# A helical minibinder against a DUF2487 domain protein

The target is a DUF2487 domain-containing protein from Bacilli, and the sequence used may represent one domain of it. Its site comprises a strand, the proline-containing loop that follows, and neighbouring helices.

Target sequence: MNFIVKDVEQFQAQKQFIDTAIVPLVHLDFSDQGMKQSSSASEYLMTLTNFIEQQFKGRLLLFPPFSYTMGSKSDTMPATLEKELKEAGFKAVVFITCDHSWTEYKEYLNIIWLPAIPLESMDQAVKQRILEDQLKQVIPTFTKIWI

Starting binder, 73 residues: SPNLTKPEFIREKLAVVDKLAAQIAAVAASGGSDAELDEVLALFRKAHRFLVEDPGATEEGELHIAYVNEKYQ

The predicted pose of the binder on its target:
């Protein structure tokens, strides 16, 4: 499920089955030196989170990325999002990010940190293989949450 | 015993992760063999596992840093 009207209507009808929210956390760097790297990381994270959603179709709702700069970052915003999403009926909220600084909060929040891989230069077969490898890194987190 | 403090170890592992991510893309772009890609991915997963498990600086972890830095200068 994605955060679009058709899928939200299905979520509202089937909250007992569609019970897990995925929230990507995307750092944006607008500097001349950082824009390409942060766009590559964003592309990797969006590609991976779409792939994860497809693998667990019928249980996950993938939200639009929460994007921030160094100057606009709120260290308390993920906790607020988790609270509001749980109040909306999600049993679990999982944050996925390429920004290692969020791992400071892993004791209180479900944080999946994955180092970015520059997928933009890869052909489809290699990209698919990398995504399958990276999926193996996230499965244990979802298994633990759903037990 | 390890030579790095925990913050130094984390910084060095993050740098190694970035180097390995670039190497994955380089192997993919050059049409490298499945074996070459498997090797870089294994090193990448090891660096990632150390950072996720957060065991502090270990001798194994420092040897991995040195190996990657020597191999992929």
């Amino acid at each position: 499920m994605n955060f679009i009207v058709k899928d939200v209507e299905q979520f509202q009808a089937q909250k007992q089955f569609i019970d897990t929210a995925i929230v990507p956390l995307v750092h944006l760097d607008f500097s001349d030196q950082g824009m390409k790297q942060s766009s590559s990381a964003s592309e990797y994270l969006m590609t991976l989170t779409n792939f994860i959603e497809q693998q667990f179709k019928g249980r996950l709702l993938l939200f639009p990325p929460f994007s921030y700069t160094m100057g606009s970052k709120s260290d308390t915003m993920p906790a607020t999002l988790e609270k509001e999403l749980k109040e909306a009926g999600f049993k679990a909220v999982v944050f996925i990010t390429c920004d290692h600084s969020w791992t400071e909060y892993k004791e209180y929040l479900n944080i999946i940190w994955l180092p970015a891989i520059p997928l933009e230069s890869m052909d489809q077969a290699v990209k698919q293989r990398i995504l399958e490898d990276q999926l193996k890194q996230v499965i244990p987190t979802f298994t633990k949450i759903w037990i | 015993s390890p030579n790095l403090t925990k913050p130094e170890f984390i910084r060095e592992k993050l740098a190694v992760v970035d180097k390995l991510a670039a190497q994955i893309a380089a192997v993919a772009a050059s049409g490298g063999s499945d074996a070459e890609l498997d090797e870089v991915l294994a090193l990448f997963r090891k660096a990632h596992r150390f950072l996720v498990e957060d065991p502090g600086a270990t001798e194994e972890g420092e040897l991995h840093i040195a190996y990657v830095n020597e191999k992929y200068q």

All structures and outcomes here are computational estimates, and none has been measured. Each mutant is made from, and compared with, the baseline, meaning the best design so far. Mutations are always in the binder, and residues numbered 100 or above belong to the target.

## Binder helix 2 along the target strand and helix

The first mutant combines D to E at position 34 with L to F at position 41, and predicted binding is weaker. E34 keeps the salt bridge to target R129 but loses the packing and backbone hydrogen bond. F41 reaches D133 as well as I130, while binder I24 leaves I117, so the larger ring may disturb nearby packing.

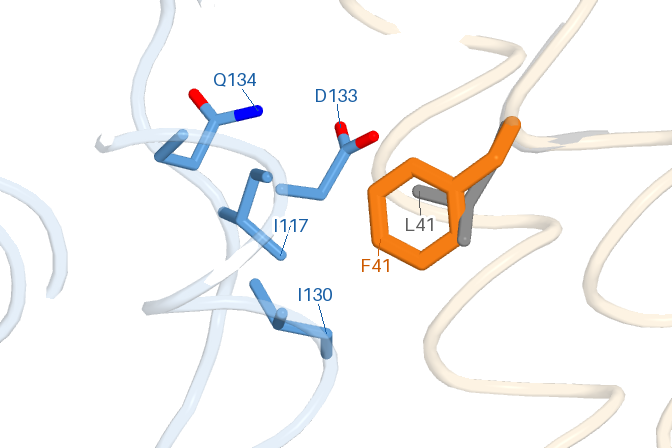
L to F at position 41, old side chain gray and new orange, with target I117, I130 and D133 in blue. Each close-up shows one of several predicted models, with close polar atoms joined by dashes; some don't hold up in repeat predictions, and the text doesn't count them.

F to L at position 44, K to R at position 46 and H to R at position 48 together strengthen predicted binding and become the baseline. L44 still rests on target P115 and I117, and position 46 makes no lasting contact. R48 retains histidine's hydrogen bond to the W113 backbone and extends its packing to L114 and Q137, while binder L51 gains H100. Arginine's reach is a plausible cause, though it is not isolated.

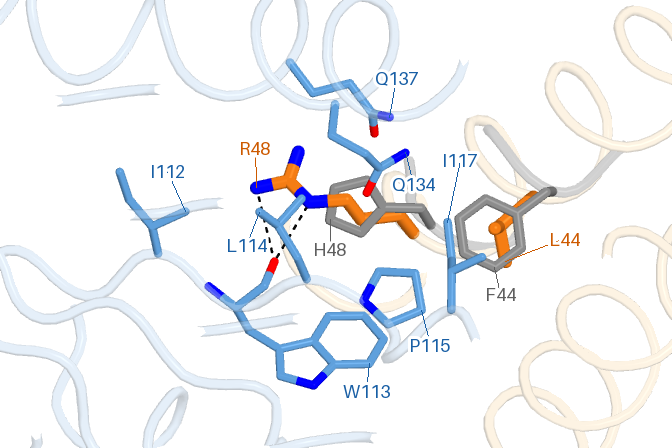
H to R at position 48 and F to L at position 44, with target W113, L114, P115, I117 and Q137.

With L to D at position 37, D to R at position 38 and V to Y at position 52, predicted binding is much weaker. The pose shifts, and binder D37 takes up a salt bridge to target R129 as position 38 loses its own. R38 may repel that arginine. Y52 stays on W113 but loses the backbone hydrogen bond to K106.

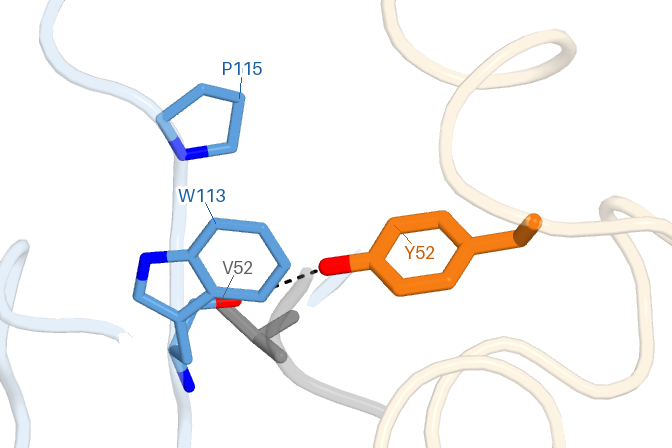
V to Y at position 52 near target W113 and P115, with the old binder overlaid on the new pose.

I to V at position 24, D to Y at position 38 and R to F at position 48 are strongly disfavored by the calculation. V24 keeps its contacts. The aromatic rings still pack, but Y38 cannot form a salt bridge with target R129, and F48 cannot donate a side-chain hydrogen bond to the W113 backbone. Packing seems a poor substitute for these polar links.

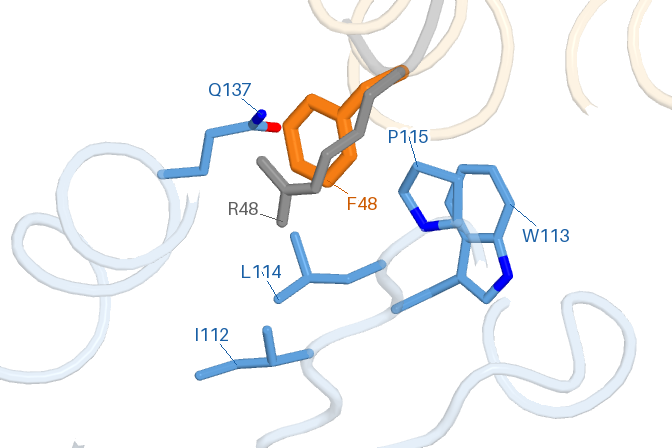
R to F at position 48, with target W113, L114, P115 and Q137.

Mutating I to R at position 24 and R to L at position 45 greatly weakens predicted binding. No reliable pose emerges, so only the old contacts offer clues: a charge replaces the residue that lay against nonpolar target I117 and I130, and leucine cannot maintain the salt bridge to D133.

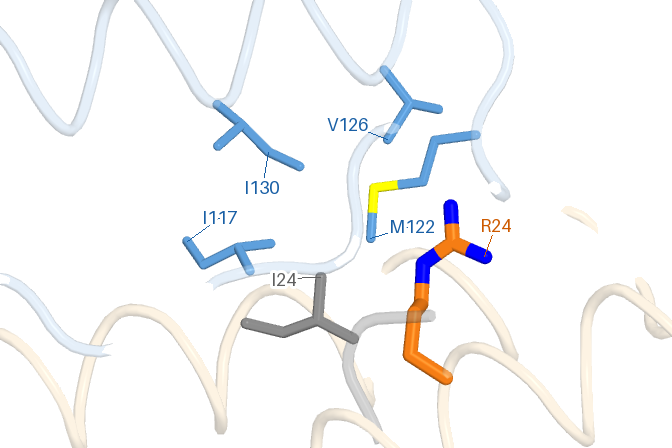
I to R at position 24, with target I117, M122, V126 and I130.

The next mutant carries I to V at position 10, A to S at position 28 and R to L at position 48, and the calculation strongly disfavors it. V10 still grazes target H100, and S28 meets V126 as well as M122. The likelier costs are that L48 loses the W113 hydrogen bond and the packing on L114 and Q137, and that binder L44 leaves I117.

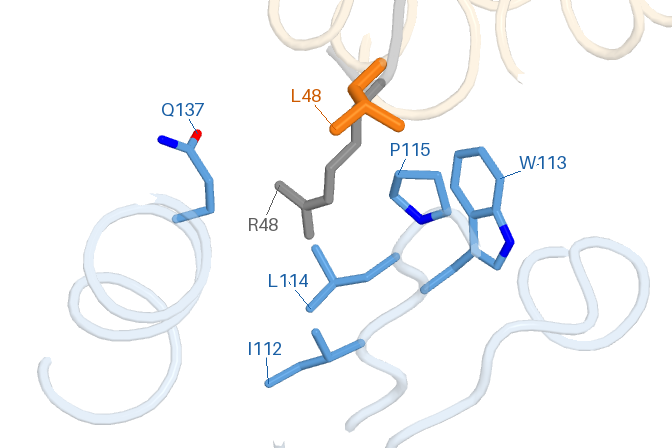
R to L at position 48, with target W113, L114, P115 and Q137.

## The target loops around P115 and K106

A to K at position 21 with E to W at position 53 leaves predicted binding about the same, and the baseline stands. K21 hydrogen-bonds to the target A116 backbone, and W53 lies against K106. Losses may offset these gains, since binder V17 and R48 come off P115 and V52 loses its bond to K106.

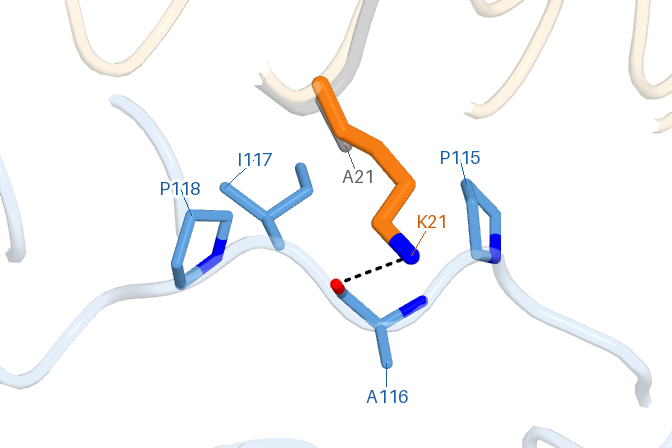
A to K at position 21, with target P115, A116, I117 and P118.

Pairing D to E at position 34 with L to F at position 44 is roughly neutral in the calculation, and neither is kept. E34 trades its salt bridge with target R129 for a backbone hydrogen bond, and binder L51 loses H100. F44 covers P115 and I117 as leucine does, suggesting that either hydrophobic residue serves.

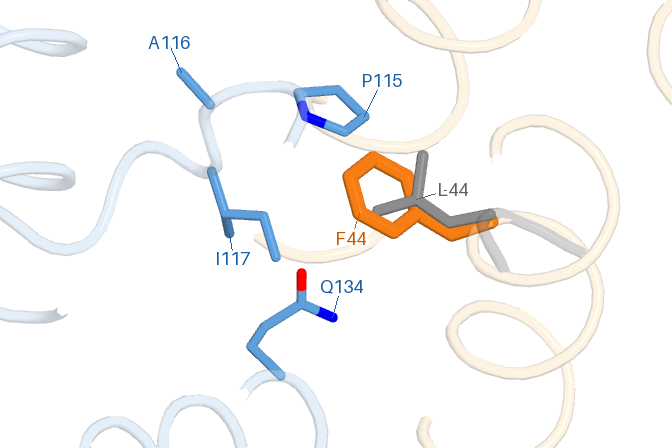
L to F at position 44, with target P115, A116, I117 and Q134.

After R to K at position 48 and D to P at position 54, predicted binding is weaker. Lysine preserves the charge but hydrogen-bonds to target Q137 instead of the W113 backbone, so charge alone appears insufficient. P54 has no persistent contact, although proline could reshape its loop, and nearby V52 loses its bond to K106.

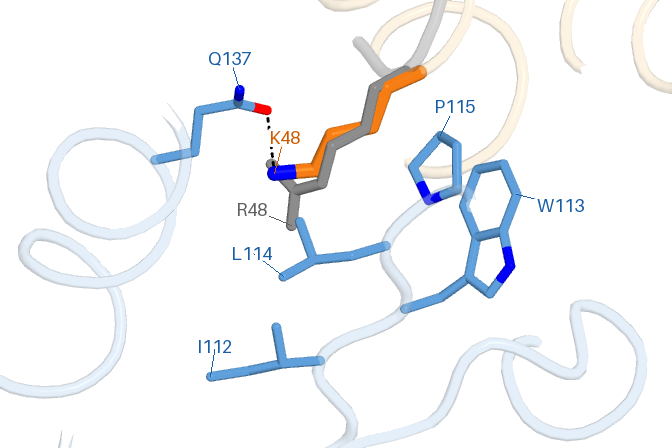
R to K at position 48, with target W113, L114, P115 and Q137.

V to A at position 17 and L to R at position 63 are favored by the calculation, and both enter the baseline. A17 only brushes target P115, where valine packed against both P115 and W113, and position 63 in helix 3 makes no stable contact. The contacts do not explain the gain.

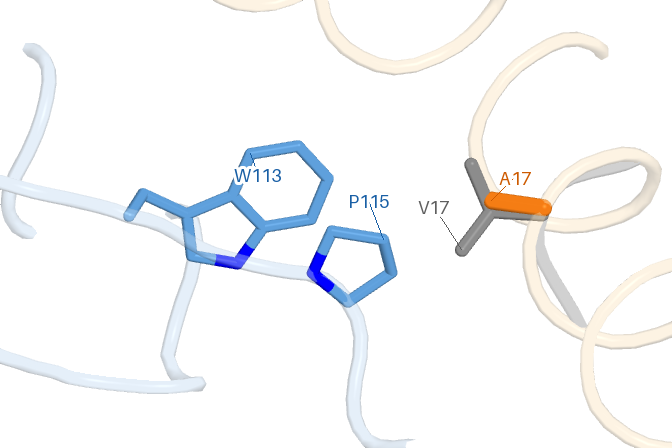
V to A at position 17, with target W113 and P115.

K to G at position 13, E to S at position 53 and P to D at position 55 give stronger predicted binding and are carried forward. Of these, only S53 reaches the target, lightly touching K106. Binder I10 gains packing on H100 as L51 loses it, and I24 leaves I130. The benefit may be indirect and cannot be assigned to one mutation.

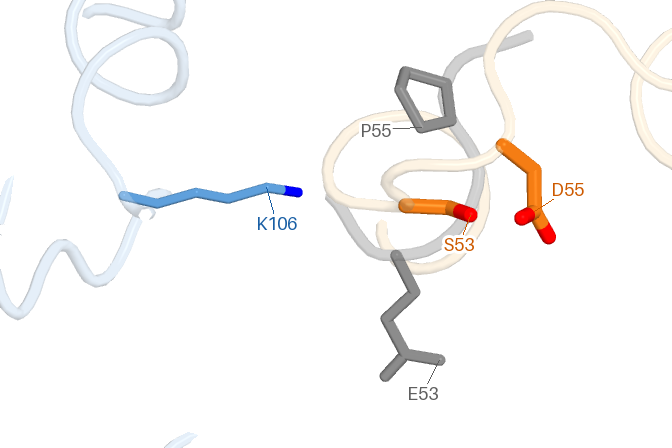
E to S at position 53 and P to D at position 55, with target K106.

## The surface around target M122 and R129

With D to E at position 18, A to L at position 25 and R to Y at position 45, predicted binding hardly changes, and the baseline is retained. E18 hydrogen-bonds to target Q37, and L25 settles against P118 and M122. Y45 keeps Q137 but gives up the D133 salt bridge, perhaps cancelling those gains.

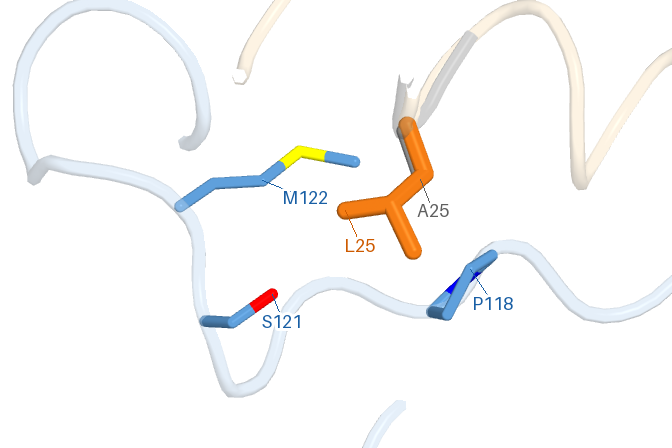
A to L at position 25, with target P118, S121 and M122.

A to R at position 17, L to R at position 37 and S to E at position 53 make predicted binding far weaker. The complex cannot be placed with confidence. All the old residues touched the target only lightly, but long, charged arginines may fit poorly beside target P115 and near the positive R129.

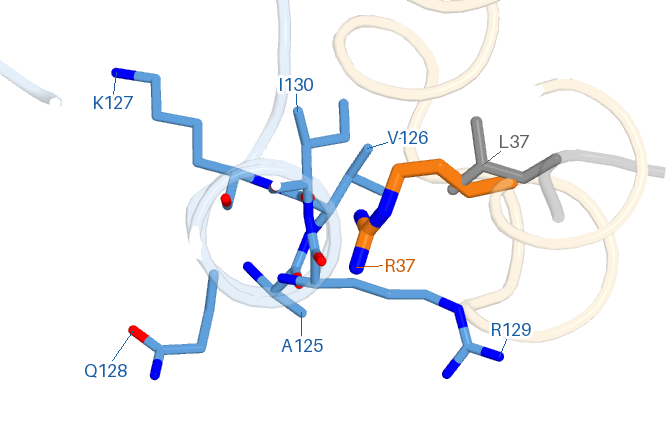
L to R at position 37, overlaid on the earlier design's pose, with target V126, R129 and I130.

A mutant with S to D at position 33, D to E at position 34 and S to E at position 53 roughly matches the baseline in predicted binding and is not adopted. D33 finds no steady partner, E34 keeps the R129 salt bridge, and E53 still grazes K106. This tolerance points toward F41 and the new arginines as the liabilities in the disfavored mutants that contained E34 or E53.

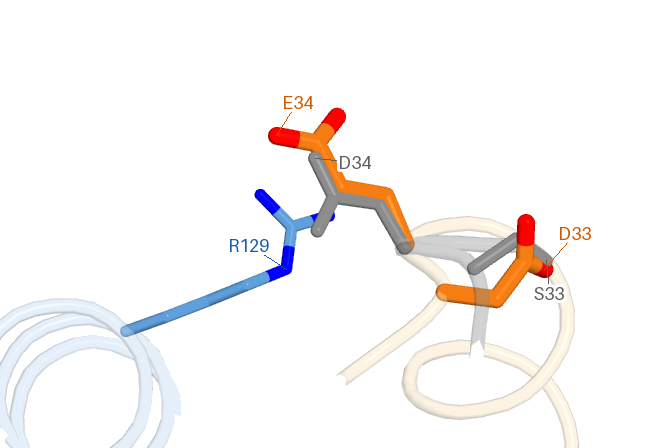
D to E at position 34 and S to D at position 33, with target R129.

## The target strand at W113 and its adjoining loop

L to F at position 14, R to K at position 48 and L to M at position 51 are heavily disfavored by the calculation. F14 keeps leucine's partners, target H100 and W113, while M51 loses the backbone hydrogen bond to H100. K48 again bonds to Q137 and now leaves W113 and L114 altogether, probably loosening the hold on the strand.

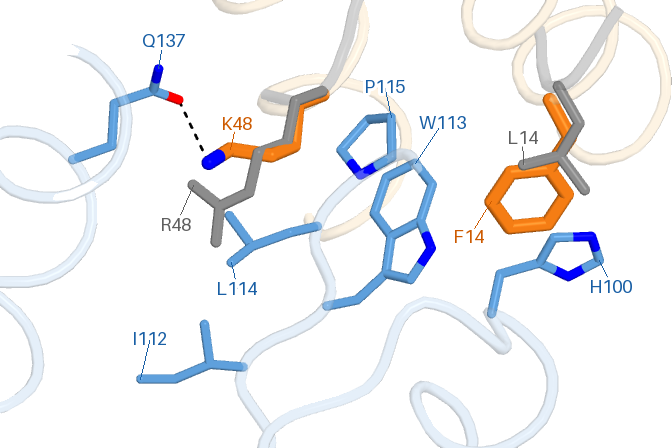
R to K at position 48 and L to F at position 14, with target H100, W113, P115 and Q137.

Combining L to I at position 37 with R to L at position 48 weakens predicted binding. Binder I37 gains packing on target V126, while A28 loses M122. L48 preserves arginine's packing partners but not its bond to the W113 backbone, consistent with that bond mattering.

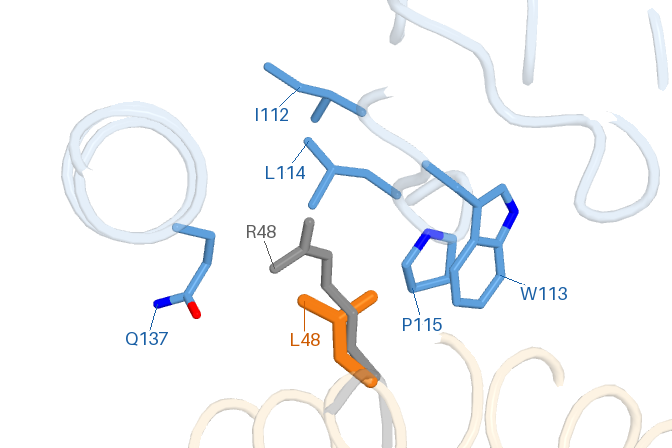
R to L at position 48, with target W113, L114 and P115.

For D to Y at position 18 with A to F at position 21, predicted binding is much weaker. Both residues gain contacts: Y18 packs against and hydrogen-bonds to target Q37, and F21 spreads over the loop from P115 to P118. Binder I24 replaces A28 against M122. The rings may crowd helix 1, but the contacts do not account for so large a loss.

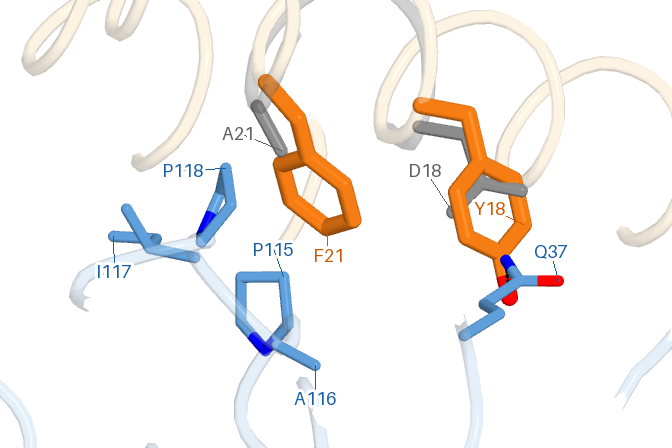
A to F at position 21 and D to Y at position 18, with target Q37 and P115 through P118.

R to L at position 48 with V to L at position 52 sharply weakens predicted binding. L52 reproduces valine's contacts. L48 loses target L114 and the W113 hydrogen bond, while binder L41 and L44 leave I130 and I117 respectively, suggesting that helix 2 is less well seated.

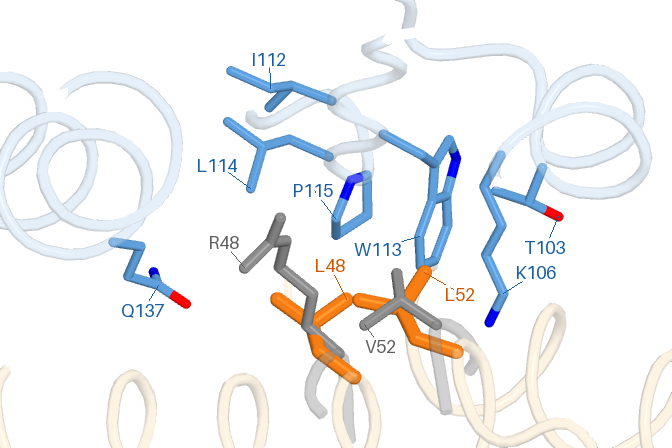
R to L at position 48 and V to L at position 52, with target K106, W113, L114 and P115.

## The interface as a whole

The best design carries G13, A17, L44, R46, R48, S53, D55 and R63. Its predicted binding is much stronger than that of the start, and its interface is modelled with confidence.

Final sequence: SPNLTKPEFIREGLAVADKLAAQIAAVAASGGSDAELDEVLALLRRARRFLVSDDGATEEGERHIAYVNEKYQ

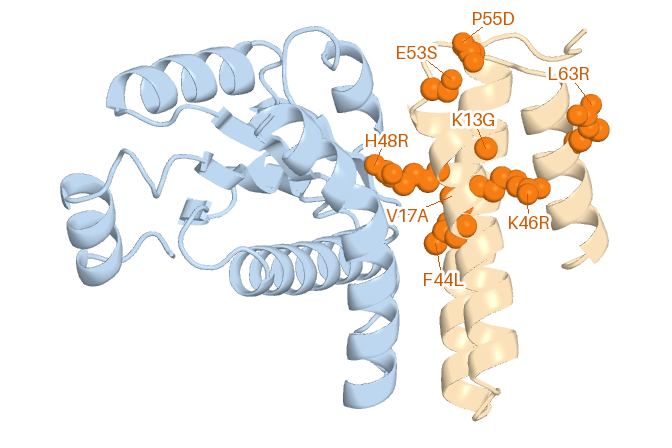
The final complex, target pale blue and binder pale orange, with side chains that differ from the start as orange spheres.

The predictions favor arginine at binder position 48, lying along target W113 to P115 and hydrogen-bonding to the W113 backbone. Every mutant with lysine, leucine or phenylalanine there loses that bond and is disfavored, although each carries other mutations too.

Around it, the calculation favors aliphatic binder residues: I10 and L14 on target H100, L14, L51 and V52 on W113, I24 and L44 on I117, A28 on M122, and L41 on I130. Phenylalanine also appears acceptable at position 44. Complementary charges complete the modelled interface, with binder D34 and D38 paired to target R129, D54 to K106, and the apparently more replaceable R45 to D133.

With the caution that mutations come in groups, the predictions argue against arginine at positions 17, 24, 37 and 38, against losing the acid at position 38, and against aromatic rings at positions 18, 21 and 41, even where they add contacts.